Substitutions in a nanobody against a Xenorhabdus VgrG/Pvc8 protein

The target was a contractile injection system protein of the VgrG/Pvc8 family from Xenorhabdus.

Target sequence: MFTLITENLPEQTFAVVDFSLNEPLSSPFRLEATLTCKTPEIDFADVLDKNVAFAVHRNGQVERQITGMVTHFSLQSTGRHRSHYHITIQPPLWRASPDSG

Starting nanobody, numbered sequentially rather than by an antibody scheme: QVQLQESGGGLVQAGGSLRLSCVASGRLSSSNIMVWFRQAPGKERKFVAAIFVTTTFYAESVKGRFTISRDNAKNTVHLQMNSLKPEDTAVYYCHSKNFVTGDEYWGKGTQVTVSS

Structure prediction before any mutation:
């Protein structure tokens, strides 16, 4: 089971629909995920550029956790009871800053 | 069934410190997030701090002043509140959610009052 927690919205429950994690040995990691939640509208300022924890749960315990920053957050679709979002997570800026050029 | 009990609230002068505790009377695991919220009179309940495993999150208004910690052996979460300001006056609530089961729990709250 996979969960994602954002800094300013810890009460907001995002279910992870799918994700891909790219961890090349020579580059910063990049995690892309599709999220769903029941909240009809999310303020993007509460998510974008904030800290986030992604967790893998097994047997009722956290087996693995990835921490980073949200570098992209967008609305993908809205349904009657749930919305879908896309999120990109990368290392914190102090750890792996992108080249300014 | 889990019950949460807050303690450590009280009256303190501005610039002072308080340490809140939240004791769980049931099983919590690393799949539980522990959260502190606060609610000032006439205001909406607001996020203060959270701890998930070893990762901590803070509202901008408390960063650098408040520290959340978790003692899994005692099923206890603490909120160390330093450099308190009158705007920190509120009822502080302990909250937990288990991300595997979906179970959520709330404490009854503890009053913190900061006088100038």
């Amino acid at each position: 089971m996979f969960t994602l927690i954002t800094e300013n919205l810890p009460e907001q429950t995002f279910a992870v629909v799918d994700f891909s994690l790219n961890e090349p040995l020579s580059s910063p990691f990049r995690l892309e995920a599709t999220l769903t939640c029941k909240t009809p509208e999310i303020d993007f300022a509460d998510v974008l550029d904030k800290n986030v924890a992604f967790a893998v749960h097994r047997n009722g315990q956290v087996e693995r956790q990835i921490t980073g920053m949200v570098t992209h957050f967008s609305l993908q679709s809205t349904g009657r009871h749930r919305s879908h979002y896309h999120i990109t997570i990368q290392p914190p800026l102090w750890r792996a800053s992108p080249d300014s050029g | 069934q889990v019950q949460l009990q807050e303690s450590g609230g009280g009256l303190v002068q501005a610039g002072g410190s308080l340490r809140l505790s939240c004791v769980a009377s049931g099983r919590l695991s690393s799949s539980n997030i522990m959260v502190w919220f606060r609610q000032a009179p006439g205001k909406e309940r607001k996020f203060v701090a959270a701890i998930f495993v070893t990762t901590t999150f803070y509202a901008e208004s408390v960063k650098g002043r408040f520290t959340i910690s978790r003692d899994n052996a005692k099923n206890t979460v603490h909120l160390q509140m330093n450099s308190l300001k009158p705007e920190d006056t509120a009822v502080y609530y302990c909250h937990s959610k288990n991300f595997v089961t979906g179970d959520e729990y709330w404490g009854k709250g503890t009053q913190v009052t900061v006088s100038s």

The structures and binding effects described here, however plausible, were computed and not measured.

Swapping the binder's phenylalanine 52 to tryptophan, in CDR2, left a far weaker predicted binder. The phenylalanine had rested against Ile5, Ala55, His57 and Val62 on the target's strands. The variant could not be placed reliably, so crowding by the larger ring was only a guess. The starting design remained the incumbent.

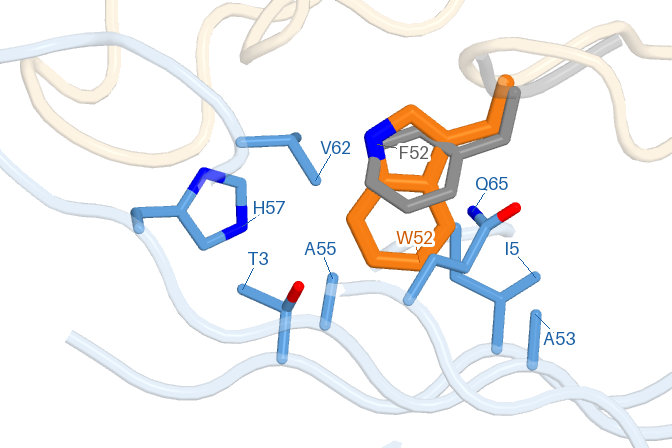
Phenylalanine 52 (gray) to tryptophan (orange), with target residues including Ile5, Ala55, His57 and Val62 in blue. Each close-up shows one of several predicted models, with close polar atoms joined by dashes; the discussion ignores those that don't recur across predictions.

The next variant paired tyrosine 58 to phenylalanine in CDR2 with lysine 97 to arginine in CDR3, and predicted affinity rose sharply. Lys97 had hydrogen-bonded to target Thr13, whereas Arg97 lay along target Glu11 and Gln12, forming a salt bridge with the first and a hydrogen bond with the second. Tyr58 had only grazed the target, but Phe58 made a backbone hydrogen bond to its Glu7. Either substitution could have driven the gain, and both were carried forward.

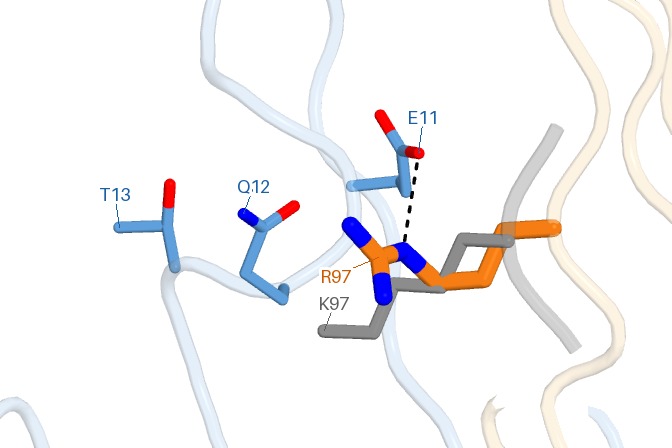
Lysine 97 to arginine, with target Glu11, Gln12 and Thr13.

Changing phenylalanine 99 to valine in CDR3 made predicted binding neither tighter nor looser than the incumbent's. Valine still touched target Thr3 and Glu11 but no longer reached Ile5 or His57, while hydrogen bonds were gained in CDR2 and lost in CDR3. The aromatic ring seemed dispensable, though valine was not adopted.

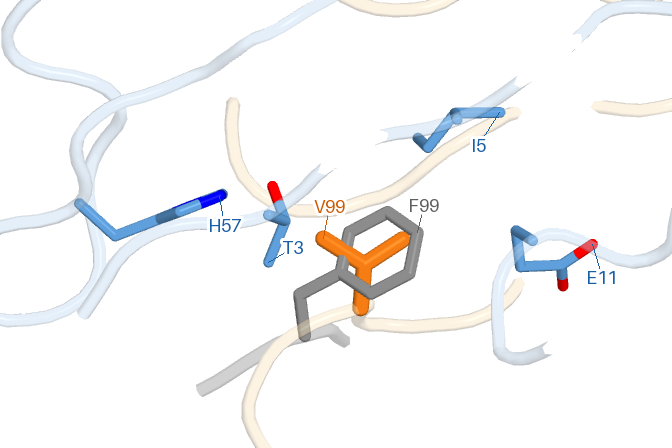
Phenylalanine 99 to valine, with target Thr3, Ile5, Glu11 and His57.

When the incumbent, now carrying Phe58 and Arg97, took on phenylalanine 52 to tryptophan, its modelled engagement was severely impaired. The indole reached target Thr3 and Ala53 but left Val62. Elsewhere, binder Ile33 came off target Ile5, and binder Thr55 lost its hydrogen bond to target Thr67. The bigger ring apparently fitted only at its neighbours' expense.

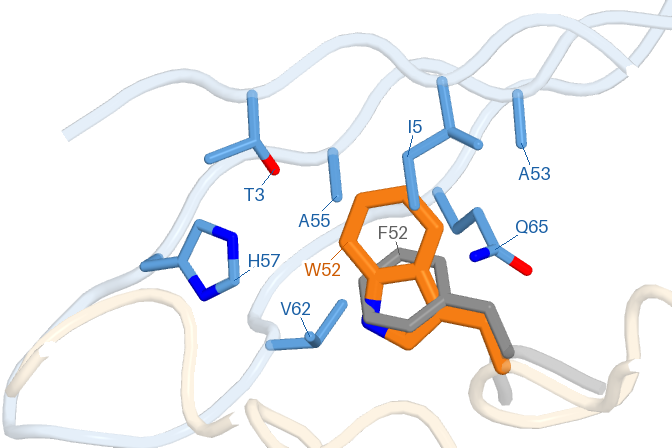
Phenylalanine 52 to tryptophan, with target residues including Thr3, Ile5, Ala53 and Val62.

Phenylalanine 58 to glutamine and arginine 97 to methionine, applied together, yielded a far looser predicted binder. Gln58 lacked the backbone hydrogen bond to target Glu7. Met97 still lay against target Glu11 and Gln12, but without arginine's salt bridge or hydrogen bond. These polar losses plausibly mattered, although the cost could not be divided between the positions.

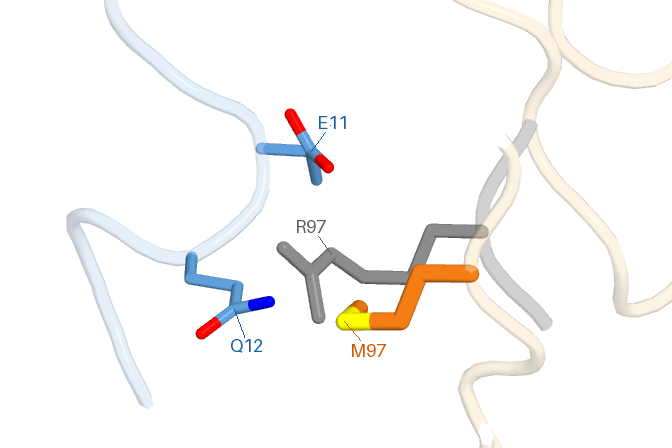
Arginine 97 to methionine, with target Glu11 and Gln12.

Trimming phenylalanine 57 to alanine in CDR2 left predicted binding far weaker. The ring had covered target Ile5, Glu7, Asn51 and Val52, a span that a methyl group cannot match. Lost packing was the natural inference, but there was no dependable model of the complex to check it against.

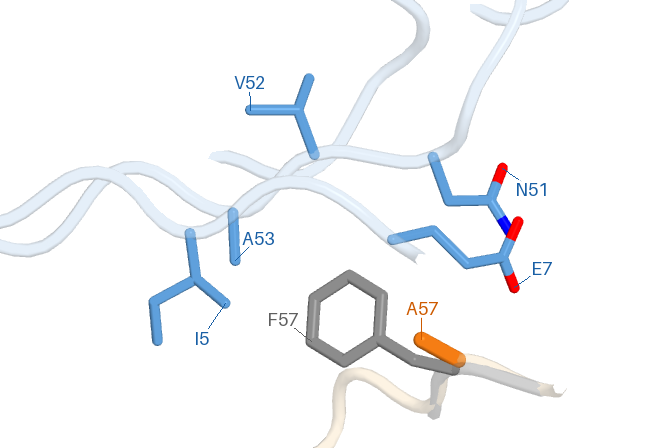
Phenylalanine 57 to alanine, laid onto the incumbent's pose, with target Ile5, Glu7, Asn51, Val52 and Ala53.

With phenylalanine 52 to tyrosine, predicted affinity went down, though less steeply than with tryptophan. Tyrosine kept the packing on target Ile5, Ala55 and His57 and added hydrogen bonds to Thr3 and His57, yet it too left Val62. The new bonds may not have repaid that loss and the cost of taking a hydroxyl out of water.

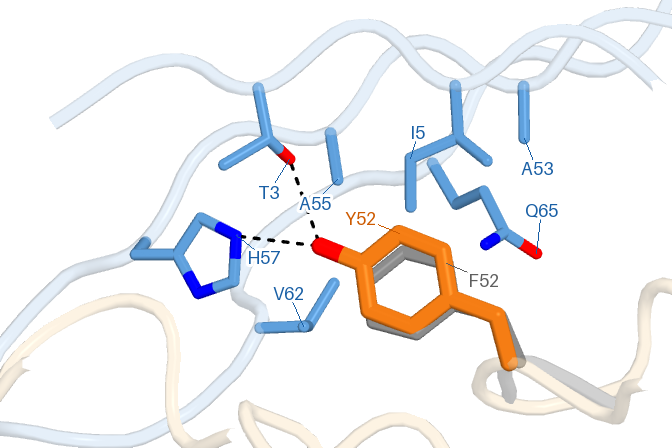
Phenylalanine 52 to tyrosine, with target residues including Thr3, Ile5, His57 and Val62.

Changing phenylalanine 99 to glutamine made the nanobody a tighter predicted binder than the incumbent. Glutamine held on to target Thr3, Ile5 and Glu11 and added a hydrogen bond to the Glu11 backbone, suggesting that a slender chain with a polar tip suited this spot. Binder Thr54 also gained a hydrogen bond to target Gln65. The improvement came even though binder Arg97 lost its salt bridge and hydrogen bond, and binder Glu104 now sat near the like charge of target Glu11. This variant became the incumbent.

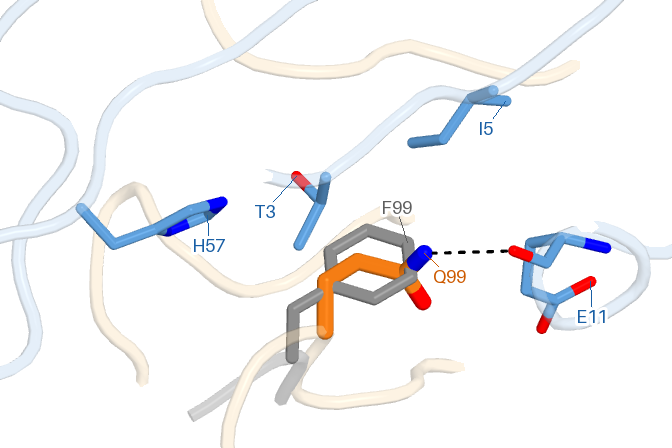
Phenylalanine 99 to glutamine, with target Thr3, Ile5, Glu11 and His57.

When the binder took on isoleucine 33 to leucine in CDR1, its predicted engagement was badly impaired. Isoleucine had packed against target Ile5 and Glu11, while leucine merely brushed Ile5 and Pro10. Binder His95 and Arg97 also lost contacts with target Glu11. Since the two side chains are isomers, the position of the branch probably mattered more than hydrophobicity.

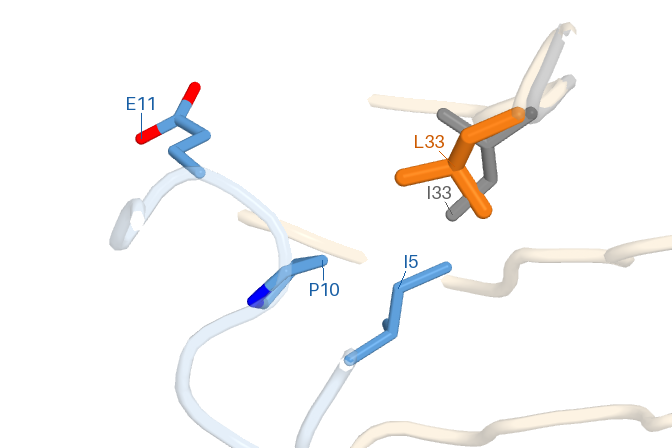
Isoleucine 33 to leucine, with target Ile5, Pro10 and Glu11.

Phenylalanine 57 to tyrosine, applied to the incumbent, yielded far looser computed binding. The ring stayed on target Ile5 and Glu7 but left Asn51 and Val52, and nearby binder Thr54 and Thr55 lost hydrogen bonds to target Gln65 and Thr67, respectively. Making room for the hydroxyl seemed to unsettle this stretch of CDR2.

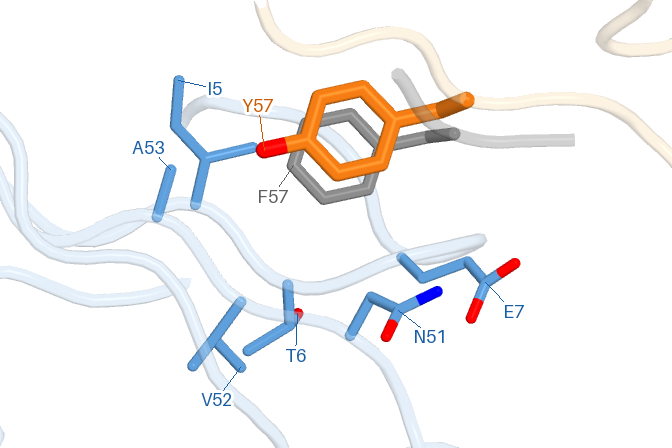
Phenylalanine 57 to tyrosine, with target residues including Ile5, Glu7, Asn51 and Val52.

Swapping phenylalanine 52 to histidine left a much weaker predicted binder. No trustworthy arrangement of the complex emerged, so contacts could not explain it. Histidine is smaller and more polar, and together with tryptophan and tyrosine it suggested that this patch preferred a nonpolar ring of phenylalanine's size.

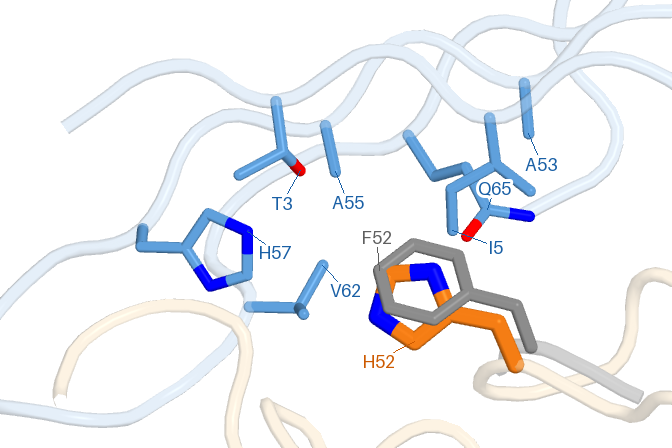
Phenylalanine 52 to histidine, with target residues including Ile5, Ala55, His57 and Val62.

For glutamine 99 to tyrosine, predicted affinity dropped steeply. Tyrosine still packed against target Thr3 and Ile5, but gave up Glu11 and hydrogen-bonded to the Pro10 backbone instead. Binder Ile33 and His95 lost their contacts with target Glu11 too. Phenylalanine, valine and glutamine at position 99 had all touched that glutamate, so its release was a likelier cause than ring size alone.

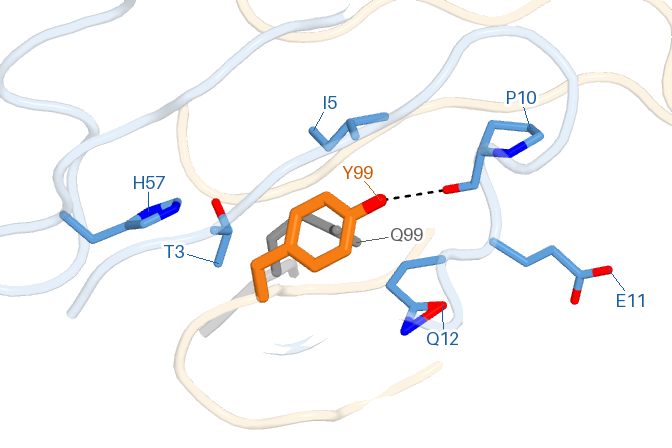
Glutamine 99 to tyrosine, with target residues including Thr3, Ile5, Pro10 and Glu11.

Changing arginine 97 to asparagine made modelled binding far looser than the incumbent's. The short side chain found no lasting hold on target Glu11 or Gln12, and binder Ile33 and Gln99 also stopped packing against that glutamate. Arg97 had no salt bridge in this incumbent, so the loss pointed to the value of its reach.

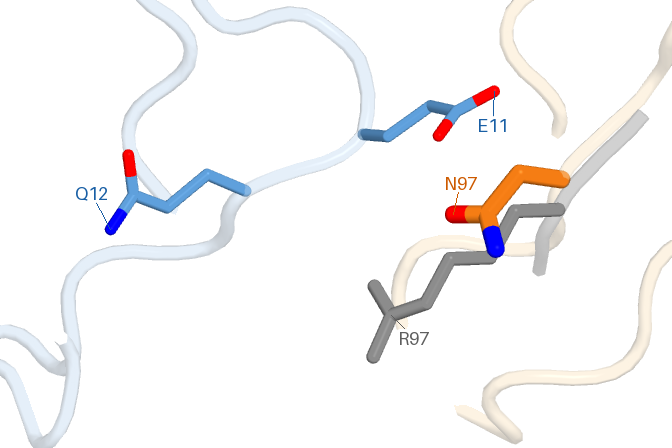
Arginine 97 to asparagine, with target Glu11 and Gln12.

When the binder took on serine 31 to tyrosine in CDR1, its expected engagement was greatly impaired. Serine had hydrogen-bonded to target His57 and the backbone of Gly60. A bulky ring presumably could not make so close an approach, although the variant's placement was too uncertain to show this.

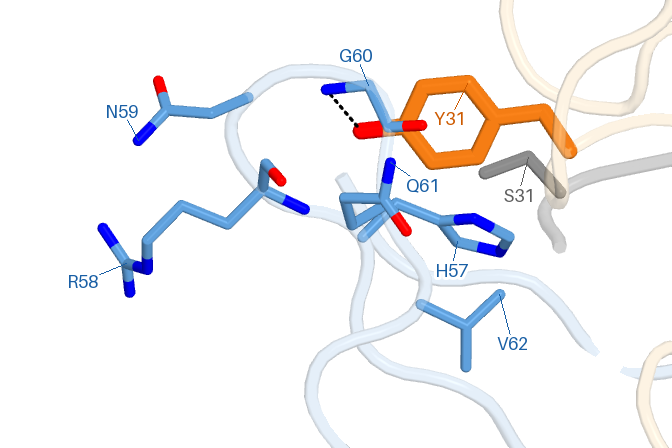
Serine 31 to tyrosine, with target residues His57 through Val62.

Alanine 59 to serine in CDR2, applied along with arginine 97 to tyrosine, yielded a far looser predicted binder. Ala59 had only skimmed target Asn8, and serine made no persistent contact. Tyr97 still met target Glu11 and Gln12, but binder Gln99 lost its packing and hydrogen bond at that glutamate. The rigid ring may have disturbed CDR3, though neither substitution was tested alone.

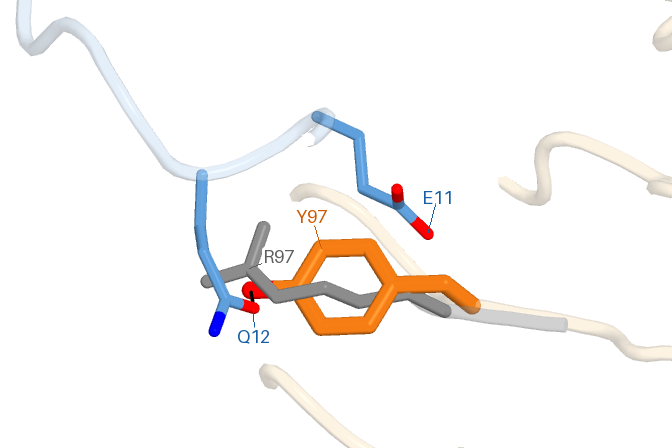
Arginine 97 to tyrosine, with target Glu11 and Gln12.

Swapping isoleucine 33 to phenylalanine and arginine 97 to histidine left predicted binding much weaker. Both original residues had leaned on target Glu11, and rings may have fitted poorly around it. With no reliable structure for the variant, neither the mechanism nor the responsible substitution could be identified.

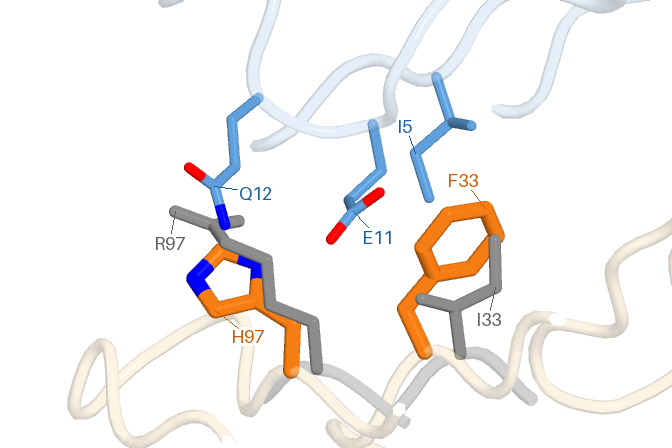
Isoleucine 33 to phenylalanine and arginine 97 to histidine, with target Ile5, Glu11 and Gln12.

With serine 31 to threonine and valine 35 to isoleucine, both in CDR1, computed affinity fell a long way. Thr31 touched target His57, Gly60 and Gln61 without making serine's hydrogen bonds, and binder Ser30 lost its backbone hydrogen bond to target Gln61. Position 35 stayed on the fringe of target Glu11, though binder His95 lost its hydrogen bond there. Either added methyl could have contributed.

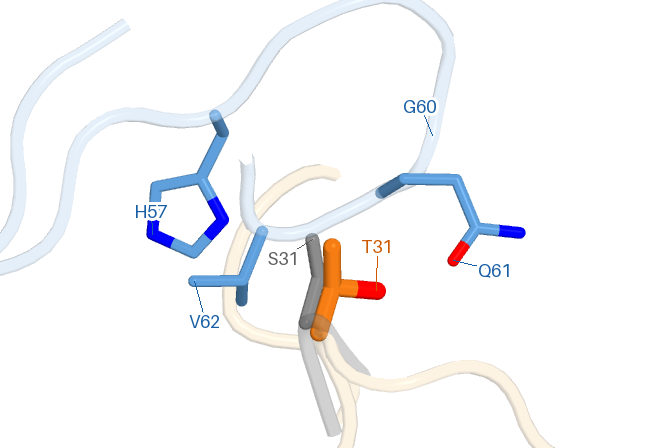
Serine 31 to threonine, with target His57, Gly60, Gln61 and Val62.

Changing serine 30 to aspartate in CDR1 made the nanobody a looser predicted binder than the incumbent. Serine had hydrogen-bonded to target Gln61 and the backbone of Val62, whereas aspartate only rested against them. A carboxylate cannot donate a hydrogen bond as a hydroxyl can, which may explain part of the loss.

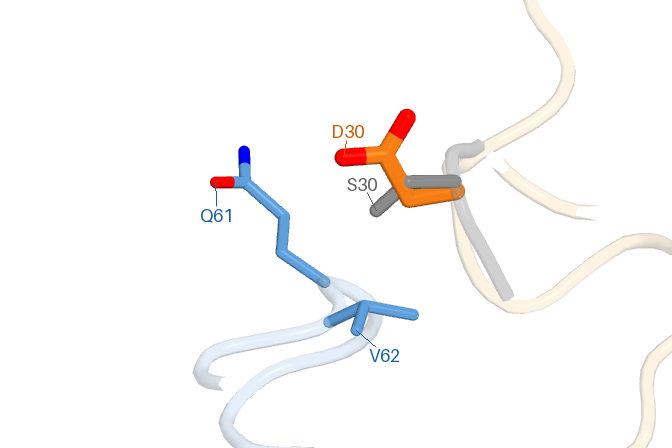
Serine 30 to aspartate, with target Gln61 and Val62.

The best design overall carried tyrosine 58 to phenylalanine, lysine 97 to arginine and phenylalanine 99 to glutamine. It was predicted to bind far better than the starting nanobody, and its interface was modelled with confidence.

Final sequence: QVQLQESGGGLVQAGGSLRLSCVASGRLSSSNIMVWFRQAPGKERKFVAAIFVTTTFFAESVKGRFTISRDNAKNTVHLQMNSLKPEDTAVYYCHSRNQVTGDEYWGKGTQVTVSS

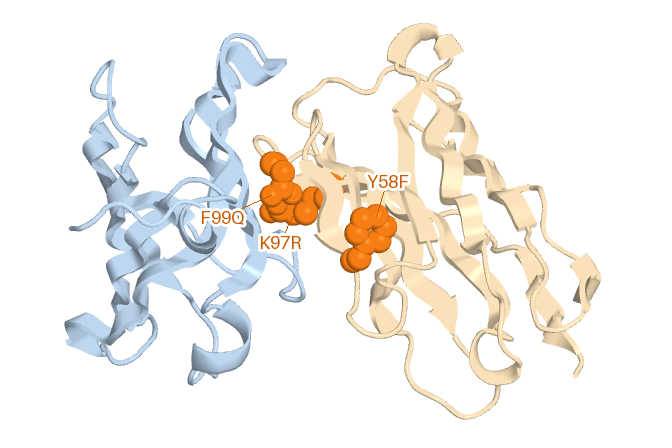
The final complex, with the target pale blue, the binder pale orange and the side chains that differ from the start as orange spheres.

On the target's strands around Ile5, the predictions favored closely fitted nonpolar side chains: phenylalanine at binder positions 52 and 57, and isoleucine at 33. Along the target's His57 to Val62 stretch, they favored small hydrogen-bonding serines at binder positions 30 and 31. Around target Glu11 and Gln12, they preferred a long arginine at binder position 97, which arrived together with Phe58, and a glutamine at 99 able both to pack and to bond to the backbone. They argued against resizing the rings at 52 and 57 or making them polar, moving the branch at 33, adding negative charge at 30 or bulk at 31, shortening 97, and placing tyrosine at 99.